Researcher: The target is a putative paraquat-inducible protein A from Sphingomonadaceae, possibly one domain of it: MSFPNETLDAAHRHSANHKAELERSEVCGCFFCEKAFAVKDIAEWVDDESGTALCPRCGVDAVIGSASGFPVADAKFIGAMRERWFN

The starting binder is an antibody Fv, numbered sequentially along each chain: VH: QVQLQQSGPELEKPGASVKISCKASGYTFNGANMNWVKQSHGKSLEWIGLILPKIGETSYNQKFRGKATLTVDKSSSTAYMDLLSLTSEDSAVYFCARWFFFSPKYEYWGSGTPVTVSS VL: DIELTQSPAIMSASPGEKVTMTCSASSSVNYLHWYQQKSGTSPKRWIYDTSKLISGVPGRFSGSGSGNSYSLTISSVEAEDDATYYCQQQRLVRLTFGSGTKVEIK

Computed backbone of the complex, before any changes:
């Protein structure tokens, strides 16, 4: 485990109001269920200012897109995110 | 318009069980989380637990393990809480509430279901 | 679990007075929110993420804090502020409410 809390907190800021960023993302990751998926698989959104995705597998608002610059498909990174925010 | 409609007041005897419902409308039920909160008369709020409607996963306050069971029926957009082995300490108003983990600006509450346990 | 201790439990104030209440957490939290609850109603989120006001909340309300120590301030109380105020933390999939501060306006 080698991700500093600062990095995990920075990544978390990309988990809401992010529809435009997700639409530019090649892959999205959920840091609750740890699954990766394409933006086209996202069916449900919080009706907020800019759109917040709900994970298509688990329904949790814990989605980050690759356009954020974080390694959202990397199991170690997504696992560290889960541990920081859900454990 | 998001609405959480709770079932009506319950009067029960000690040792009985009760099932409280919370029907959601105005949004897609499968998203976010559904929470349950207890408020005894004149006392603070106690979080009971949550359920993730899409996958049925639950998280409980340890105080309520064995007392409360949370379930959902996705086809009717309804969340349920069963309270088991009722005692007078279970007499309270029980709220359902929907909120998101990381979009804290948005939340919705039911109006509450009073439960009275009398001898 | 994280415990949230609110102080004072009850306070009285006259219209126009400044009031401050505190919420101390036993360990750090991800989000700290404040709720207003009037008798016979559901709680309402009032301040979210430490200091951000929910739409429609009067500007006389403010929140501050970090780490383990948070406060809610009403700069000049009004009669409609008579309510109980709860802090609430959200960490992981577990949540905790504070014991509440009842504000009585005289």

How does it sit?

Modeller: Every structure and outcome here is computed, not measured. In heavy-chain CDR-H3, the backbone of F101, F102 and S103 hydrogen-bonds to target D61, while phenylalanines 100 to 102 cover target residues including L54, V60, W85 and F86. CDR-H2 lies against target F32 and P56 to C58, CDR-H1 meets E44 and G59, and CDR-L3 rests on W85 to N87.

Researcher: What does heavy-chain S103V do?

Modeller: It is predicted to improve binding and becomes the baseline. Valine keeps the backbone bond to target D61 and adds contact with T52, probably through its extra nonpolar bulk.

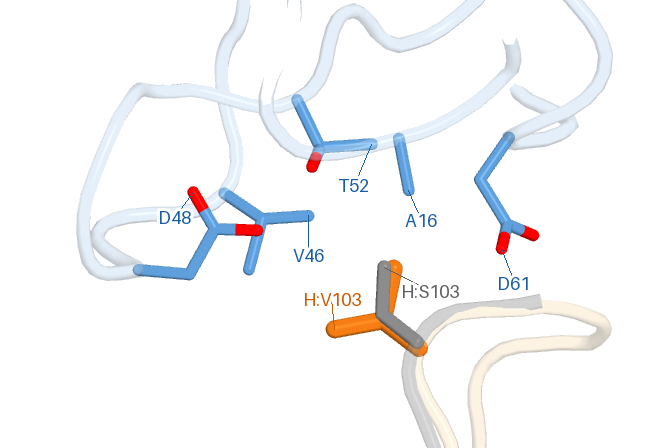
Heavy-chain S103V near target T52 and D61, with the old side chain gray, the new orange and target residues blue. These views use one predicted model apiece and draw its polar contacts as dashes; the description keeps to bonds found in a majority of the models.

Researcher: And heavy-chain F102K, next door?

Modeller: The calculation disfavors it. Lysine hydrogen-bonds to target H12 and S15 but abandons F31, W85 and F86. Polar bonds seem a poor exchange for that aromatic cluster.

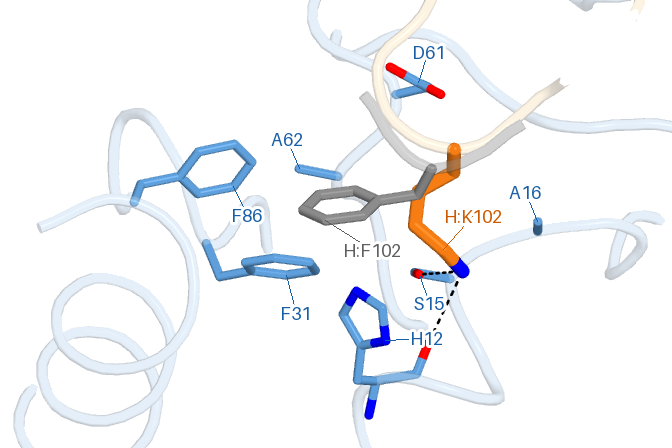
Heavy-chain F102K with target H12, S15, F31 and F86.

Researcher: What about heavy-chain L52F in CDR-H2 with F100H?

Modeller: The pair is inferior by the score. Position 52 still touches target F32 and V60, and position 100 keeps V46, L54 and D61, so these contacts explain little. Histidine may be too polar, or phenylalanine too bulky.

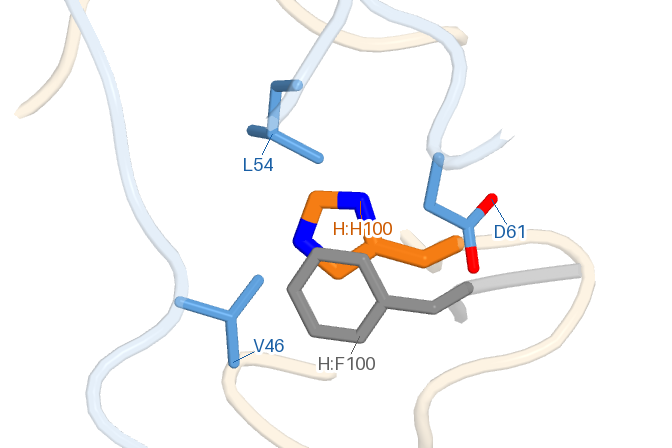
Heavy-chain F100H with target V46, L54 and D61.

Researcher: Heavy-chain L52V with F101Y?

Modeller: Predicted binding is about level, so the baseline stays. Valine retains target F32 and V60, and tyrosine retains V60, F86 and the D61 bond. Together they apparently preserve the hydrophobic fit.

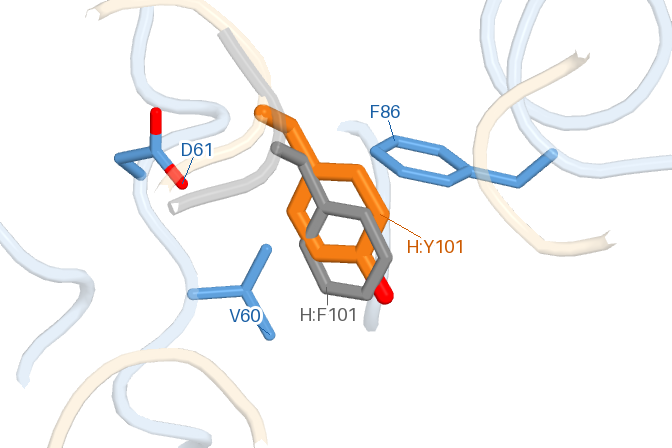
Heavy-chain F101Y beside target V60, D61 and F86.

Researcher: Heavy-chain A32W in CDR-H1, plus L52T?

Modeller: This is predicted to weaken binding. Position 32 loses its backbone bond to target G59, and the tryptophan only grazes E44. Threonine keeps target F32 but trades V60 for C58. Either mutation could be responsible.

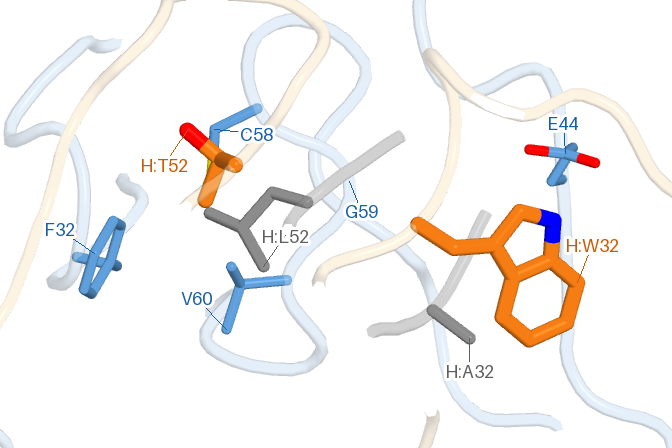
Heavy-chain A32W and L52T with target F32, E44, G59 and V60.

Researcher: Suppose heavy-chain F101L and V103M join light-chain N30D and Y31P in CDR-L1?

Modeller: That variant is strongly disfavored by the calculation. Leucine loses target V60, and methionine gains V46 but drops the backbone bond to D61. The light-chain positions lose their faint contacts with target W85 and H12. CDR-H3 may be less well seated, though no single mutation can be blamed.

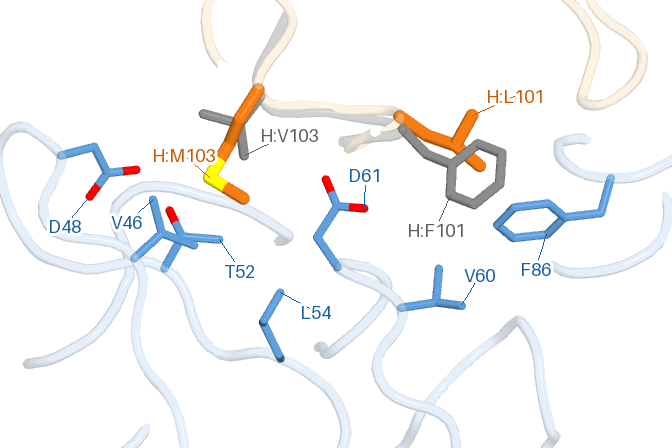
Heavy-chain F101L and V103M among target V46, V60, D61 and F86.

Researcher: How about heavy-chain K54R in CDR-H2 and light-chain V93L in CDR-L3?

Modeller: They are predicted to strengthen binding, and both carry forward. Arginine keeps target P56 to C58, adds G59 and hydrogen-bonds to the P56 backbone. Leucine touches target F32 as well as F86. Longer reach could help at either site.

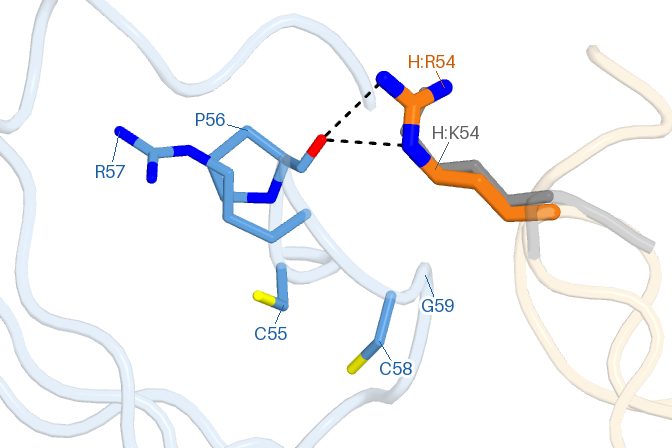
Heavy-chain K54R along target P56, R57, C58 and G59.

Researcher: Heavy-chain G31S in CDR-H1, with F102Y?

Modeller: By the score, this is inferior to the baseline. Serine loses glycine's backbone bond to target E44. Tyrosine gains a bond to the target W85 backbone but leaves F31. Either loss might outweigh the new bond.

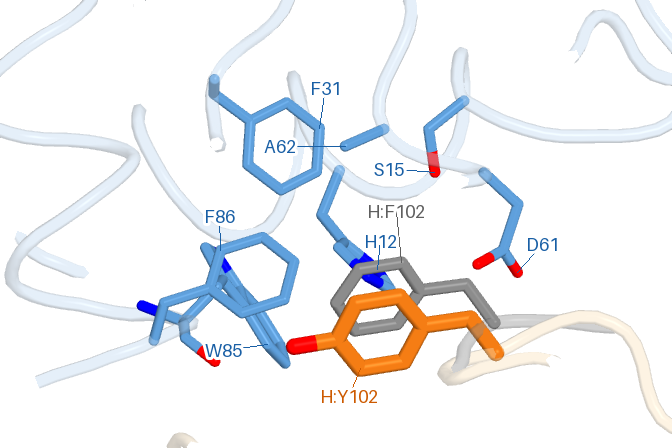
Heavy-chain F102Y near target F31, W85 and F86.

Researcher: What happens with heavy-chain F101D and F102S?

Modeller: They are predicted to impair binding. Aspartate loses target F86 and puts a negative charge beside D61. Serine bonds to target S15 but gives up the aromatic cluster. Repulsion and lost hydrophobic burial are both plausible costs.

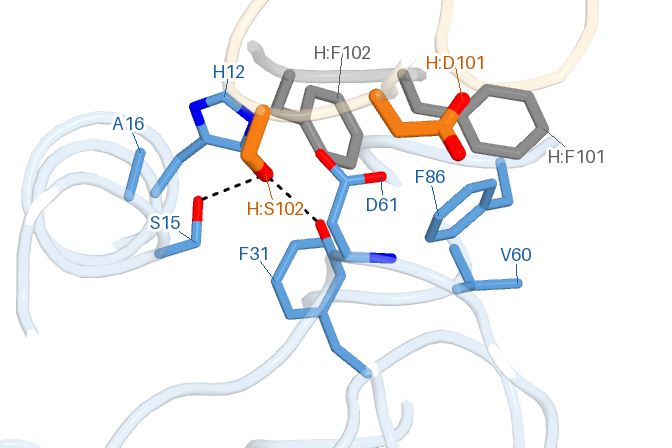
Heavy-chain F101D and F102S with target S15, D61 and F86.

Researcher: And heavy-chain Y106N, further along CDR-H3?

Modeller: The calculation is essentially indifferent, and tyrosine stays. Asparagine gives up target D48 and only brushes V46 and D47. Heavy-chain K105 picks up that D48 contact, perhaps compensating.

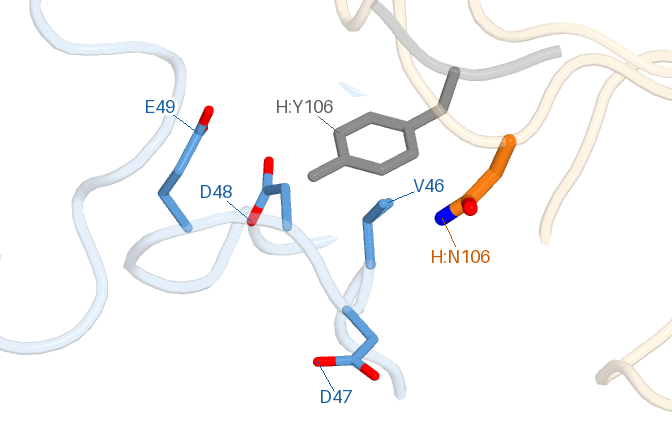
Heavy-chain Y106N beside target V46, D47 and D48.

Researcher: Heavy-chain R54P, F102L and Y106M, with light-chain Y31F?

Modeller: Predicted binding hardly moves, so none is kept. Proline loses the bond to target P56, while leucine keeps target F31 and F86 but loses H12 and W85. Methionine adds target V46, and the light-chain phenylalanine reaches F86. Gains and losses may cancel.

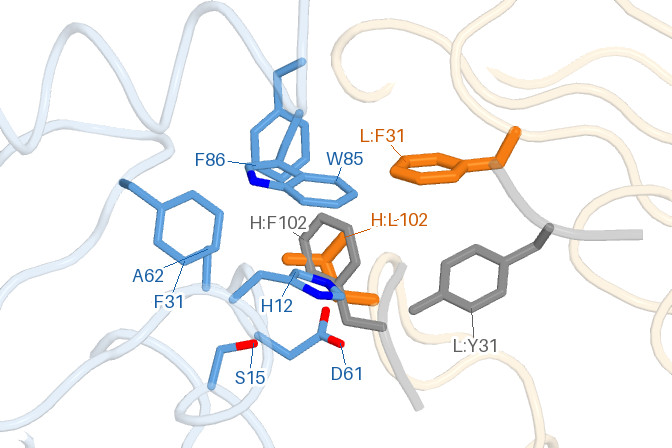
Heavy-chain F102L and light-chain Y31F with target H12, F31, W85 and F86.

Researcher: What if light-chain Y31F accompanies heavy-chain F101I?

Modeller: That pair is predicted to weaken binding greatly. The light-chain ring meets target W85, but isoleucine loses V60, and heavy-chain L52 and E57 slip off target F32. As with leucine earlier, position 101 may lack the reach to span target V60 and F86, though neither mutation appears alone.

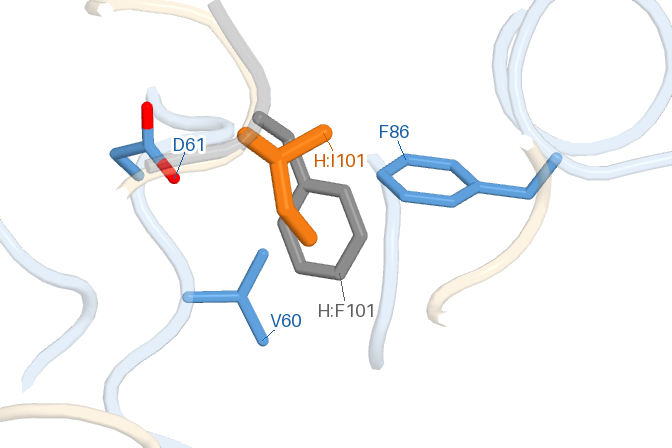
Heavy-chain F101I near target V60, D61 and F86.

Researcher: And light-chain Y31F with heavy-chain G31T?

Modeller: This variant is favored by the calculation and becomes the baseline. Threonine exchanges the backbone bond to target E44 for packing against L54. Where the light-chain tyrosine only skims target H12, phenylalanine rests on H12 and W85. Heavy-chain E57 also gains a salt bridge to target R82. Added packing may explain the gain, but the mutations share the credit.

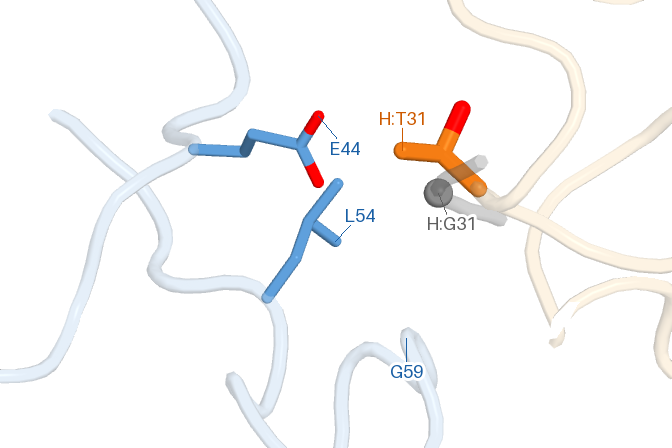
Heavy-chain G31T with target E44, L54 and G59.

Researcher: What does light-chain L92G do in CDR-L3?

Modeller: It is about equal by the score, so leucine remains. Contact with target N87 fades to a slight touch along W85 to N87, suggesting that this side chain contributes little.

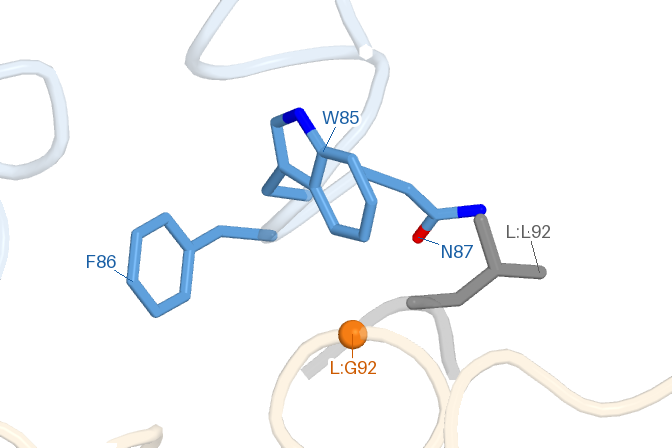
Light-chain L92G beside target W85, F86 and N87.

Researcher: Heavy-chain W99G, in CDR-H3?

Modeller: It is predicted to impair binding. Neither residue touches the target consistently, yet heavy-chain K105 loses target D48 and heavy-chain Y106 loses its bond to the D47 backbone. Tryptophan may brace the loop where glycine would loosen it.

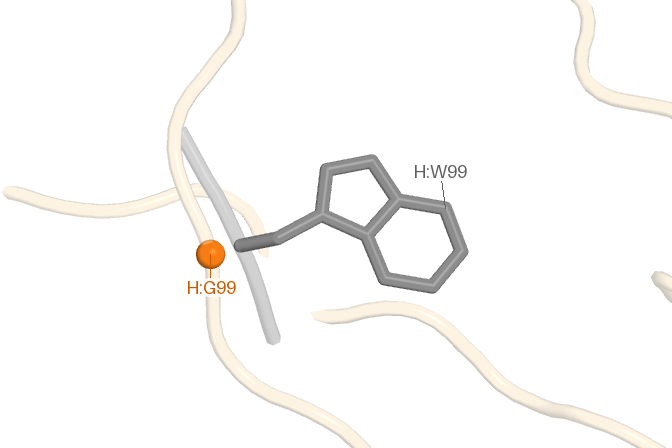
Heavy-chain W99G, with no target residue near enough to draw.

Researcher: Heavy-chain N30T, A32G and L52I, together with light-chain L92G?

Modeller: The combination is superior by the score, and all four are kept. Heavy-chain G32 restores the backbone bond to target G59, absent in the baseline, possibly because glycine allows a closer approach. Nearby in CDR-H1, T30 still only skims target C58 and G59, while I52 keeps F32 and V60. Light-chain G92 again eases off target N87. The restored bond is a plausible cause, but it is not isolated.

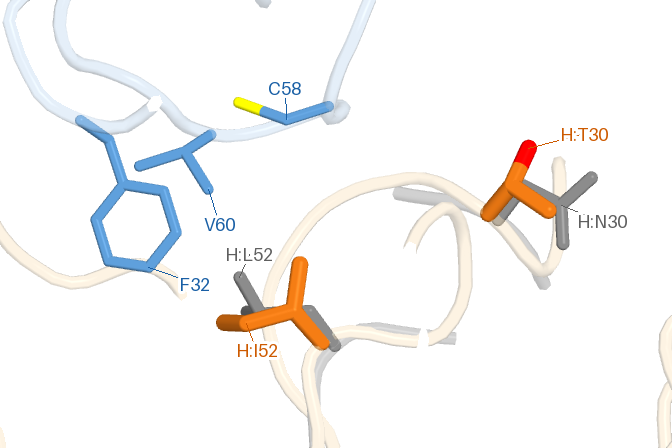
Heavy-chain L52I and N30T with target F32, C58 and V60.

Researcher: Which design comes out best overall?

Modeller: That last variant, which is far superior to the start by the score and has a confidently predicted interface. It carries heavy-chain N30T, G31T, A32G, L52I, K54R and S103V, plus light-chain Y31F, L92G and V93L: VH: QVQLQQSGPELEKPGASVKISCKASGYTFTTGNMNWVKQSHGKSLEWIGLIIPRIGETSYNQKFRGKATLTVDKSSSTAYMDLLSLTSEDSAVYFCARWFFFVPKYEYWGSGTPVTVSS VL: DIELTQSPAIMSASPGEKVTMTCSASSSVNFLHWYQQKSGTSPKRWIYDTSKLISGVPGRFSGSGSGNSYSLTISSVEAEDDATYYCQQQRGLRLTFGSGTKVEIK

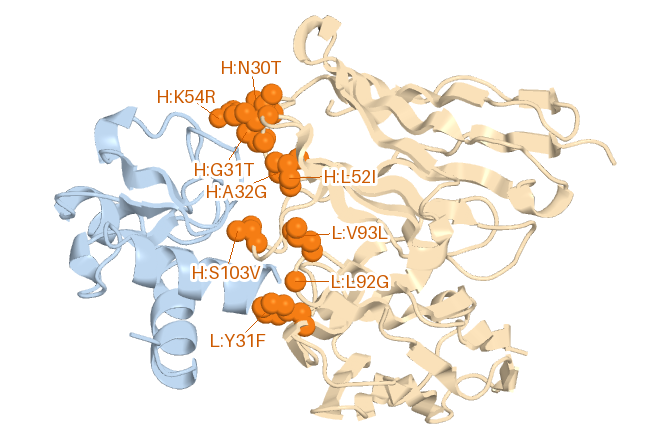
The final complex, with the target pale blue, the binder pale orange and side chains that differ from the start as orange spheres.

Researcher: So what does this target want from a binder?

Modeller: The predictions favor a heavy-chain CDR-H3 whose backbone bonds to target D61 amid hydrophobic side chains. That means F100, an aromatic ring at 101 spanning target V60 and F86, F102 against the aromatic cluster, and a compact valine at 103, with W99 as likely support.

Around that core they favor, in combinations, heavy-chain threonine at 31, glycine at 32, an aliphatic residue at 52 and arginine at 54, with light-chain F31 on target W85 and L93 bridging target F32 and F86. Heavy-chain 106 and light-chain 92 look tolerant.

In the heavy chain, they disfavor lysine at 102 and glycine at 99. Combined variants also argue against serine or tyrosine at 102, against aspartate, leucine or isoleucine at 101, and against tryptophan at 32.